Nanobody mutations against a RelE/ParE family toxin

The binder covered a mostly helical surface near the N-terminus of its target, a type II toxin-antitoxin system RelE/ParE family toxin from the Bacteroidota/Chlorobiota group. That surface combined exposed hydrophobic side chains with acidic and basic ones. The binder was a 122-residue nanobody (VHH). All structures and effects on binding described here came from computation, and none was measured.

Target sequence: MEYYQEAWDFLMRVDEKTRAKIADNITKASCTLDPKLLKKLTGEVWEFRTLYNSKQYRMLAFWDKRDKEQTLVIATHGFVKKVGKVPQKEIDKTTNIMKEYFNNKK

Starting nanobody: QVQLVESGGGLVQAGGSLRLSCAASGSISGILTVGWYRQAPGKQRELVAVIINRRFTGYADSVEGRSTISSDNAKNTVYLQLSSLKPEDTAVYYCNAVKEEGSGPDSLEDYWGQGTQVTVSS

The two are predicted to dock like this:
């Protein structure tokens, strides 16, 4: 599990219980594939889902499966979702970060 | 029940260093995060540093570059190394642990130590 700086900044802004809940749900989602915790949005973009204190937290991510012995999950950024769909701008942000990530040869 | 005991505070000259320790005991299985907070007189408590899943570390802007949080899992102890200390770092420093109690969706509990005083003189 790896976090881009913006994903870290989001985690640092929330309170300690919210931070722990998001982190715990990400861990559980990696093990259980529970659609309440992890959902594919489009293409290669995934969302980690946390409902806590009546707020819907989202952490967007993609997967690096190039090492067949270790799949890596890359969190790009987080936000509090309003009613309705995840805004396309958030999906596009993760897509662009993912493209840059895989364009790096190292 | 988790007990947290802070130590390592004291009086130090500006520019100096301290290492704070947070020893955890009791039912420590299921601790998800450990964080260091501080509160100066007349100010709100603020996050200083956090370690998540004994691996991922984050720092407040005010201490980034001059603090390090780490863990010794064999001793169930989390450390906060502070260097280049300034009078503005004077505060009571608190250790916090957030633990999953049970298996329900609302099963998080936080625990706090009693705090350790850090005083930085000019």
């Amino acid at each position: 599990m790896e976090y881009y700086q913006e994903a870290w900044d989001f985690l640092m802004r929330v309170d300690e219980k919210t931070r722990a809940k998001i982190a715990d749900n990400i861990t559980k989602a990696s093990c259980t594939l529970d659609p309440k915790l992890l959902k594919k949005l489009t293409g290669e973009v995934w969302e980690f889902r946390t409902l806590y204190n009546s707020k819907q937290y989202r952490m967007l991510a993609f997967w690096d499966k190039r090492d067949k012995e270790q799949t890596l999950v890359i969190a790009t950024h987080g936000f509090v979702k309003k009613v309705g769909k995840v805004p396309q701008k958030e999906i596009d942000k993760t897509t662009n970060i993912m493209k840059e990530y895989f364009n790096n040869k190292k | 029940q988790v007990q947290l005991v802070e130590s390592g505070g004291g009086l130090v000259q500006a520019g100096g260093s301290l290492r704070l320790s947070c020893a955890a005991s009791g039912s420590i299985s299921g601790i998800l995060t450990v964080g260091w907070y501080r509160q100066a007189p007349g100010k709100q408590r603020e996050l200083v540093a956090v370690i998540i899943n004994r691996r991922f570390t984050g720092y407040a802007d005010s201490v980034e570059g001059r603090s390090t949080i780490s863990s010794d899992n064999a001793k169930n102890t989390v450390y906060l190394q502070l260097s280049s200390l300034k009078p503005e770092d004077t505060a009571v420093y608190y250790c916090n642990a957030v633990k999953e109690e049970g298996s329900g969706p609302d099963s998080l509990e936080d625990y706090w130590g009693q705090g350790t005083q850090v005083t930085v003189s000019s």

Residues are numbered sequentially along each chain, without an antibody numbering scheme. Every mutation was made in the nanobody, and each trial was built on and compared with the current lead, initially the starting design.

Trial 1. Ile52→Val in CDR2 was predicted to be neutral and was not kept. Isoleucine had packed against target Trp8 and Arg19, while valine met Trp8 and Ala23. The shorter side chain apparently exchanged one contact for another of similar value.

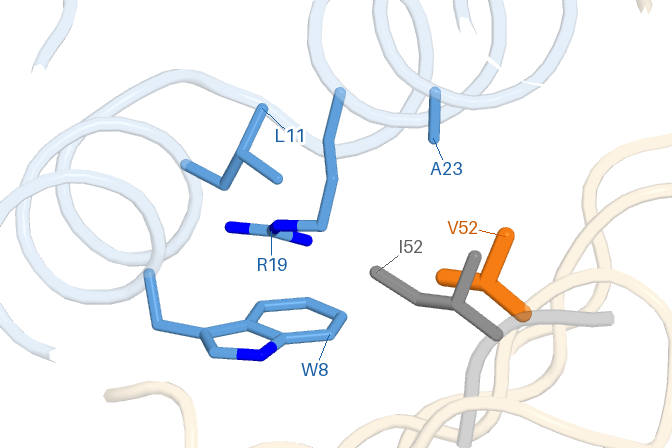
Ile52→Val near target Trp8, Arg19 and Ala23, with the old side chain in gray, the new one in orange and target residues in blue. Here and below, any dashes link polar atoms that lie close in one sampled model; the text goes by what most predictions agree on, which may be fewer bonds.

Trial 2. Glu100→Arg + Asp110→Ser, both in CDR3, was expected to enhance affinity and became the current lead. Glu100 had paired with target Lys28 but sat near the like-charged Asp24, with which arginine formed a salt bridge. Asp110 had similarly paired with target Lys17 while crowding Glu16. Serine hydrogen-bonded to Glu16 and packed against both. Relief of acid-acid repulsion probably outweighed the lost ion pairs and the loss of binder Phe56's contact with target Met1, though neither mutation was tested alone.

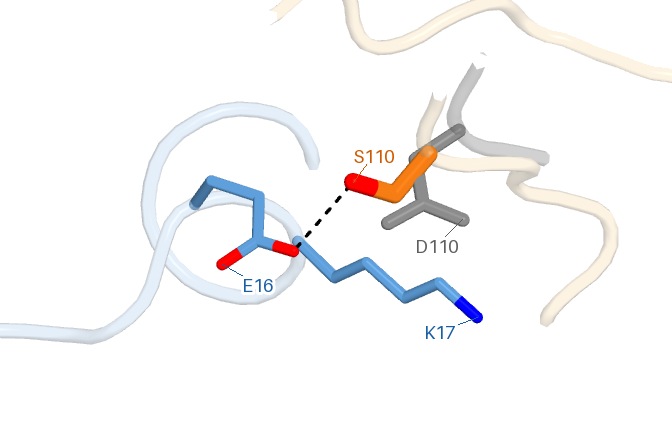
Asp110→Ser beside target Glu16 and Lys17.

Trial 3. The calculation neither favored nor disfavored Asp106→Glu + Glu109→Asp in CDR3, so the current lead stood. Residue 106 moved from target Tyr52 to Lys21, and residue 109 lost a marginal contact with target Lys17. Both mutations preserved the negative charge, which may explain the tolerance.

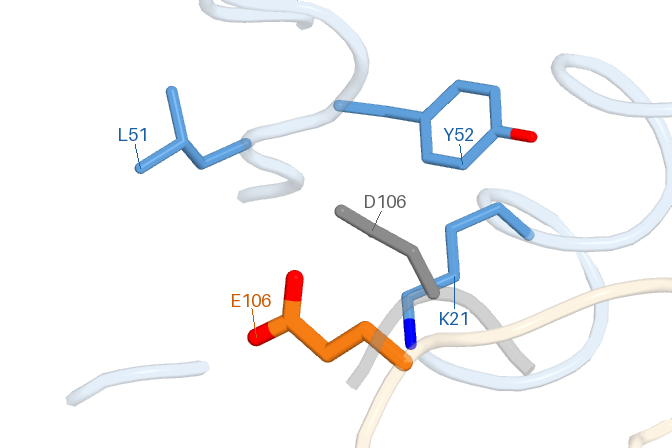
Asp106→Glu near target Lys21, Leu51 and Tyr52.

Trial 4. Thr33→Lys + Asp106→Asn was predicted to be strongly deleterious and was dropped. Thr33 in CDR1 had rested on target Ala20, and Asp106 on target Tyr52. The variant could not be placed reliably on the target, leaving no new contacts to interpret. Either a long lysine in a close-fitting spot or the loss of the acid could have been responsible.

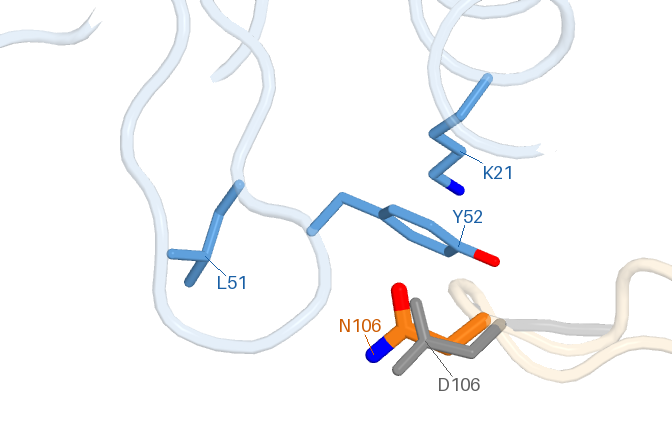
Asp106→Asn with target Lys21, Leu51 and Tyr52.

Trial 5. Tyr59→Lys in CDR2 was expected to leave affinity about unchanged and was not retained. Tyrosine had only grazed target Met12, and lysine made no lasting contact, suggesting a peripheral position. Binder Val50 and Phe56 picked up contacts with target Met12 and Met1, respectively, without net benefit.

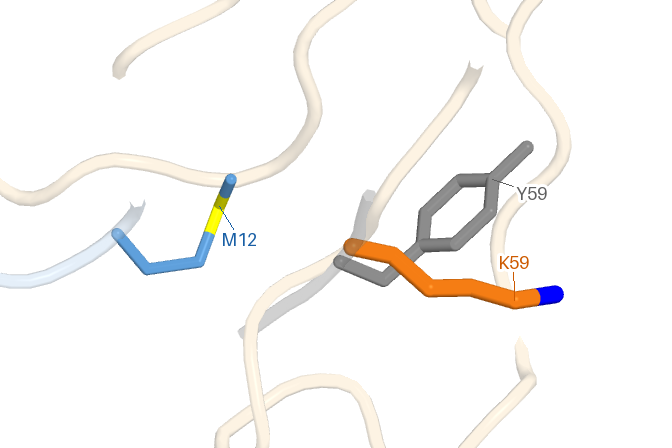
Tyr59→Lys near target Met12.

Trial 6. Thr33→Asp + Phe56→Leu was predicted to be neutral, and the current lead stayed. Aspartate packed on target Ala20 as threonine had. In CDR2, leucine only brushed target Trp8, against which phenylalanine had packed. Binder Asn53 lost its hydrogen bond to target Thr27, while Val50 gained contact with target Met12. The gains and losses may have offset one another.

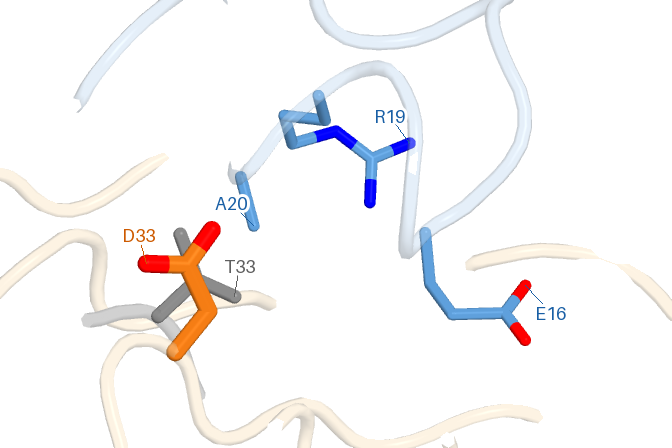
Thr33→Asp among target Glu16, Arg19 and Ala20.

Trial 7. With Val98→His + Asp106→Leu in CDR3, the nanobody was expected to be a much weaker binder, and the pair was discarded. No dependable binding geometry emerged. Val98 had nestled against target Glu16, Lys17 and Ala20, where a larger, polar ring might not fit. However, the aspartate beside target Tyr52 was also removed, so the cause remained open.

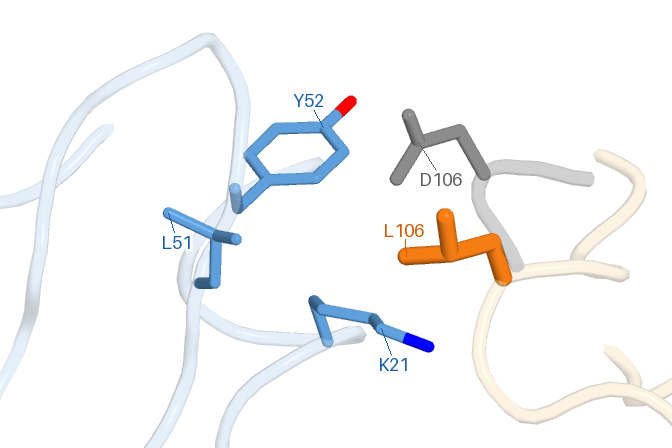
Asp106→Leu near target Lys21, Leu51 and Tyr52.

Trial 8. Leu32→Phe + Tyr59→Gly was disfavored by the calculation and was not kept. In CDR1, phenylalanine packed on target Ala20 and Asp24 just as leucine had, while glycine gave up the faint contact with target Met12. Binder Val50 and Phe56 gained the same contacts as in trial 5. The contacts alone did not explain the decline.

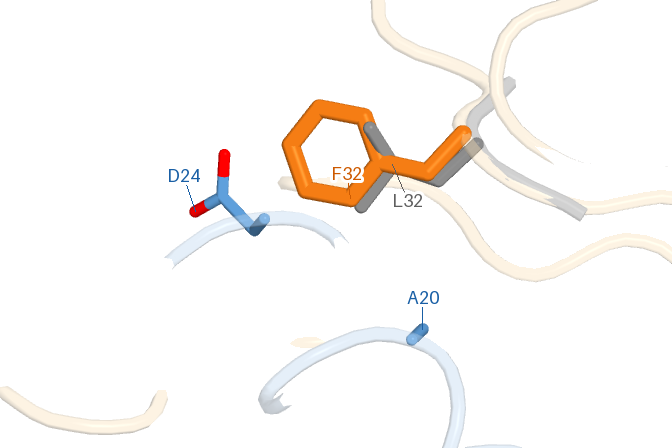
Leu32→Phe against target Ala20 and Asp24.

Trial 9. Leu32→Phe + Tyr59→Phe was expected to reduce affinity and was set aside. Phe32 again lay on target Ala20 and Asp24, and Phe59 skimmed target Gln5 and Met12. Binder Val98 lost contact with target Lys17, while Phe56 regained target Met1. Because position 59 had tolerated lysine, the shared Phe32 was the likelier cause in trials 8 and 9, perhaps being too bulky against the helix.

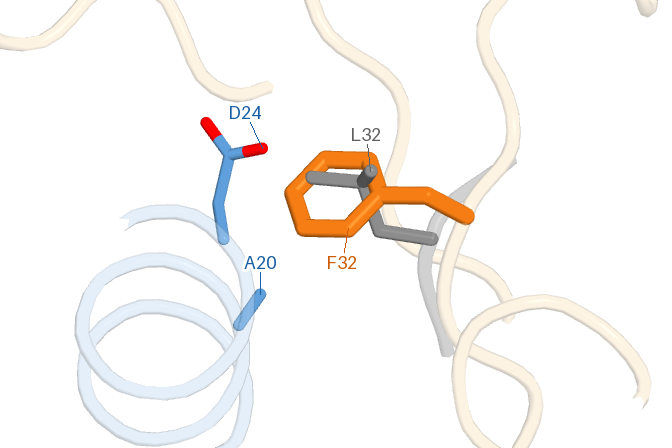
Leu32→Phe beside target Ala20 and Asp24.

Trial 10. Arg100→Lys made no appreciable difference to predicted affinity, so arginine stayed. Lysine preserved the salt bridge to target Asp24, although it came near the like-charged target Lys28. The positive charge seemed to matter more than the group carrying it.

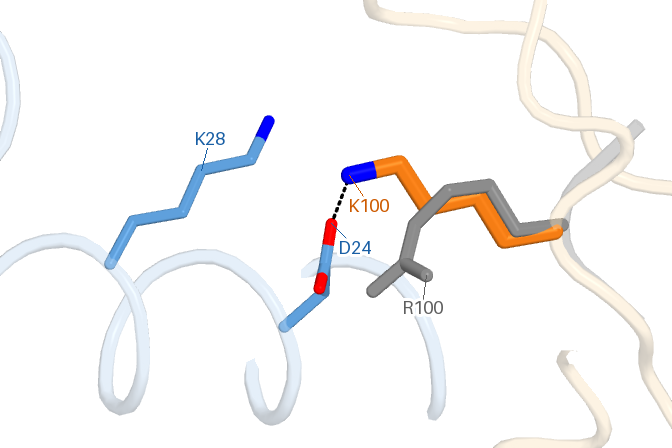
Arg100→Lys with target Asp24 and Lys28.

Trial 11. Asn53→Ile + Asp106→Glu was predicted to be deleterious and was not carried forward. Asn53 in CDR2 had hydrogen-bonded to target Thr27, whereas isoleucine, which has no polar side-chain group, made no stable contact. Glu106 kept the packing on target Tyr52, and binder Phe56 reached target Tyr3. Since Glu106 had been tolerated in trial 3, the lost hydrogen bond was the more plausible cause.

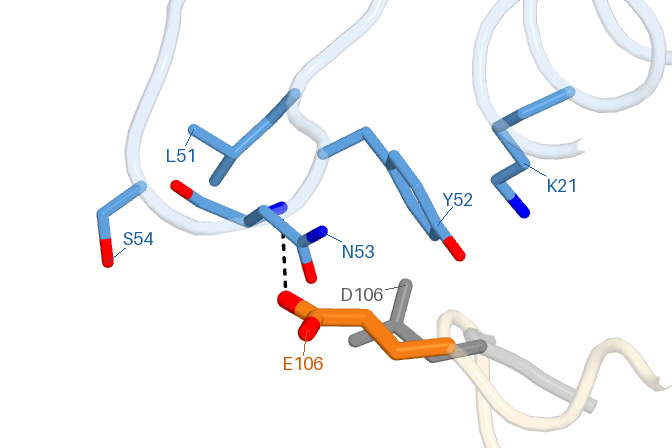
Asp106→Glu near target Lys21, Leu51 and Tyr52.

Trial 12. The calculation strongly disfavored Gly58→Pro + Val98→Lys, which was rejected. The complex was too uncertain to yield contacts. Proline could have strained CDR2 where glycine lightly touched target Trp8 and Met12. Lysine placed a long, charged chain where valine had fitted against target Glu16, Lys17 and Ala20. The two effects could not be separated.

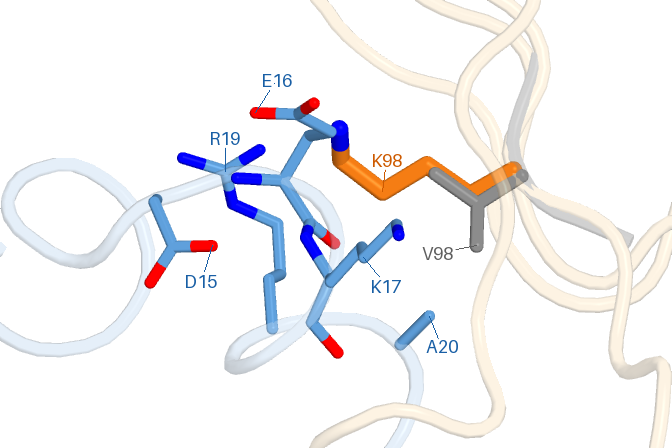
Val98→Lys, laid onto the earlier design's pose, near target Glu16, Lys17 and Ala20.

Trial 13. Ile52→Leu + Pro105→Leu gave what was expected to be a stronger binder, and it became the current lead. In the preceding lead, Ile52 packed on target Trp8 and Ala23. Leucine held both and added Arg19. In CDR3, residue 105 kept its backbone hydrogen bond to target Lys21. Binder Phe56 gained target Met1 and Tyr3, while Asp106 left target Tyr52. Fuller packing around Trp8 was a plausible explanation, but neither mutation was isolated.

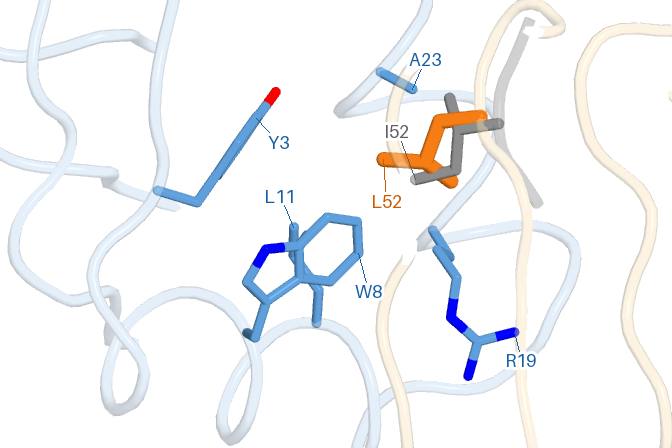
Ile52→Leu among target Trp8, Arg19 and Ala23.

Trial 14. Gly30→Ser in CDR1 was predicted to be neutral and was not adopted. Neither residue made sustained contact with the target, so the added hydroxyl apparently had no partner there.

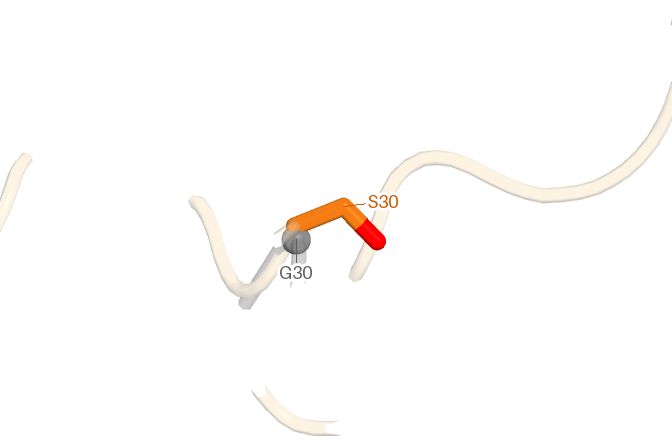
Gly30→Ser, with no target residue close enough to be drawn.

Trial 15. Arg100→Lys, now made in the Leu52 and Leu105 background, was expected neither to enhance nor to reduce affinity. Lysine maintained the salt bridge with target Asp24 and also packed against it, but again approached target Lys28. Arginine was retained.

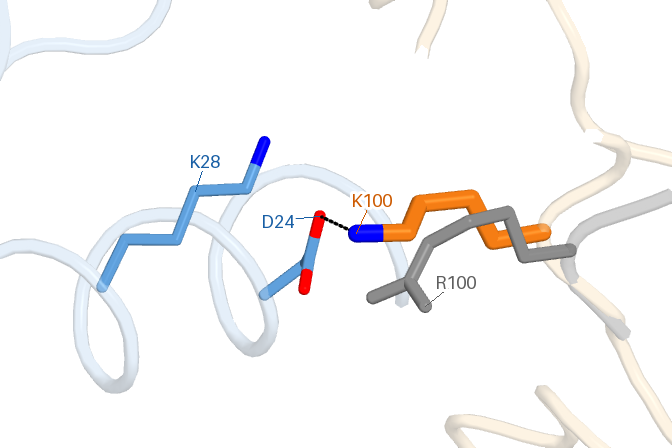
Arg100→Lys beside target Asp24 and Lys28.

Trial 16. Gly58→Ser was scarcely distinguished from the current lead by the calculation and was not kept. Serine turned glycine's light touch on target Trp8 and Met12 into packing, and binder Asp61 no longer sat near the like-charged target Asp9. A small side chain seemed to fit, although the contacts did not explain why no gain followed.

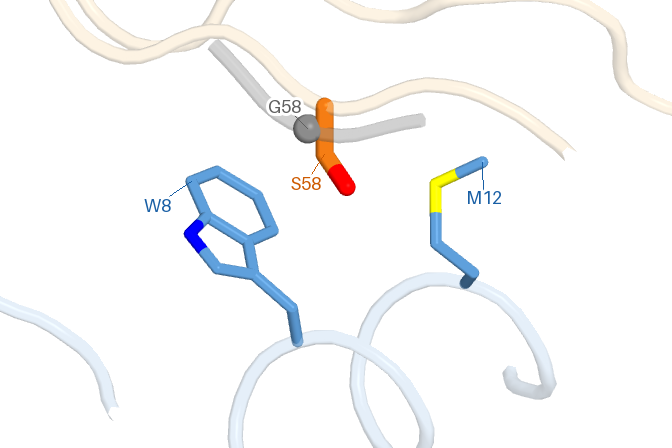
Gly58→Ser against target Trp8 and Met12.

Trial 17. Gly58→Leu + Asp106→Gly was expected to reduce affinity sharply and was discarded. Leu58 packed on target Trp8, Leu11 and Met12, and binder Asn53 gained a hydrogen bond to the backbone of target Ala23. However, binder Leu52 lost Trp8, and Gly106 gave up the salt bridge that aspartate made with target Lys21 in this lead. Crowding at Trp8, the lost ion pair or both could have outweighed the added contacts.

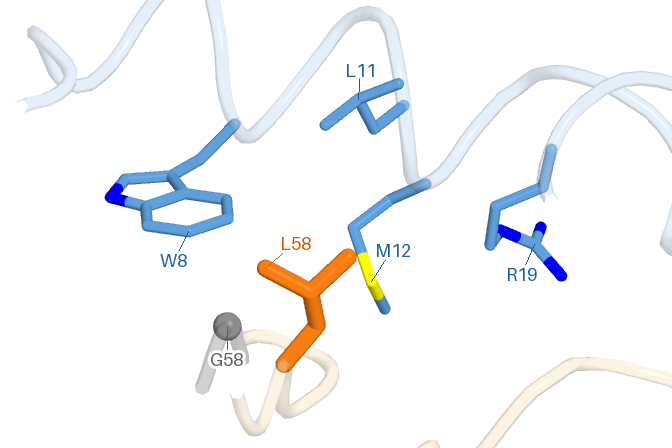
Gly58→Leu among target Trp8, Leu11, Met12 and Arg19.

Trial 18. Phe56→Asn was predicted to be beneficial and became the current lead. Phenylalanine had packed on target Met1, Tyr3 and Trp8. Asparagine kept the packing on both aromatic residues and hydrogen-bonded to the backbone of Met1. Binder Asn53 also gained a hydrogen bond to the backbone of target Ala23. The gain belonged to this single mutation, probably because an amide could engage exposed backbone in a way that phenylalanine and leucine could not.

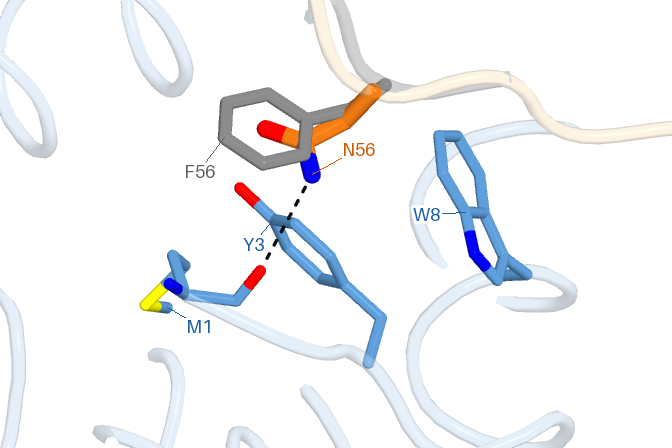
Phe56→Asn near target Met1, Tyr3 and Trp8.

Trial 19. Asn53→Ile + Glu101→Asn yielded what was expected to be a weaker binder, and the current lead was kept. Isoleucine lost the hydrogen bonds to target Thr27 and the Ala23 backbone, retaining only a glancing contact with Thr27. Residue 101 in CDR3 had no persistent target contact in either form. Together with trial 11, this pointed to the loss of Asn53.

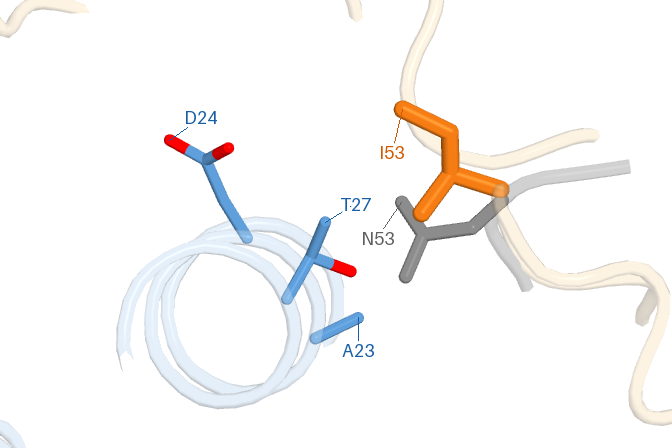
Asn53→Ile beside target Ala23, Asp24 and Thr27.

The best design overall came from trial 18 and carried Ile52→Leu + Phe56→Asn + Glu100→Arg + Pro105→Leu + Asp110→Ser. It was expected to be a much stronger binder than the start, and its interface was modelled with confidence.

Final nanobody: QVQLVESGGGLVQAGGSLRLSCAASGSISGILTVGWYRQAPGKQRELVAVILNRRNTGYADSVEGRSTISSDNAKNTVYLQLSSLKPEDTAVYYCNAVKREGSGLDSLESYWGQGTQVTVSS

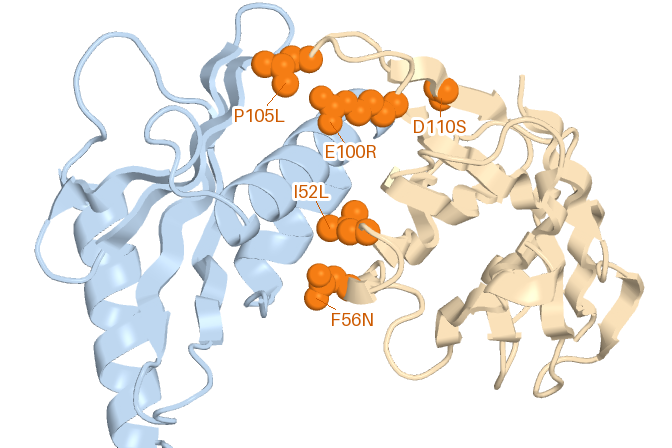
The final complex, with the target in pale blue, the binder in pale orange and side chains differing from the start as orange spheres.

The predictions favored aliphatic packing around target Trp8, Met12 and Arg19, supplied by binder Leu47, Val50 and Leu52, with Tyr37 hydrogen-bonding to Arg19. Compact Leu32, Thr33 and Val98 covered target Ala20, and Leu108 lay against target Lys17, Lys21 and Tyr52. Polar positions were best served by asparagine at 53 for target Ala23 and Thr27, asparagine at 56 for the target's N-terminal backbone, arginine or lysine at 100 for target Asp24, and serine at 110 for target Glu16.

The predictions argued against acids at binder positions 100 and 110 together, and against variants carrying Phe32, Ile53, Lys33, His98 or Lys98, or proline or leucine at 58. Every variant lacking an acid at 106 was also strongly disfavored. All of these warnings came from paired mutations, so individual blame remained an inference. Overall, the calculation favored modest side chains against the helices, hydrogen-bonding groups at the edges and an acid retained at 106.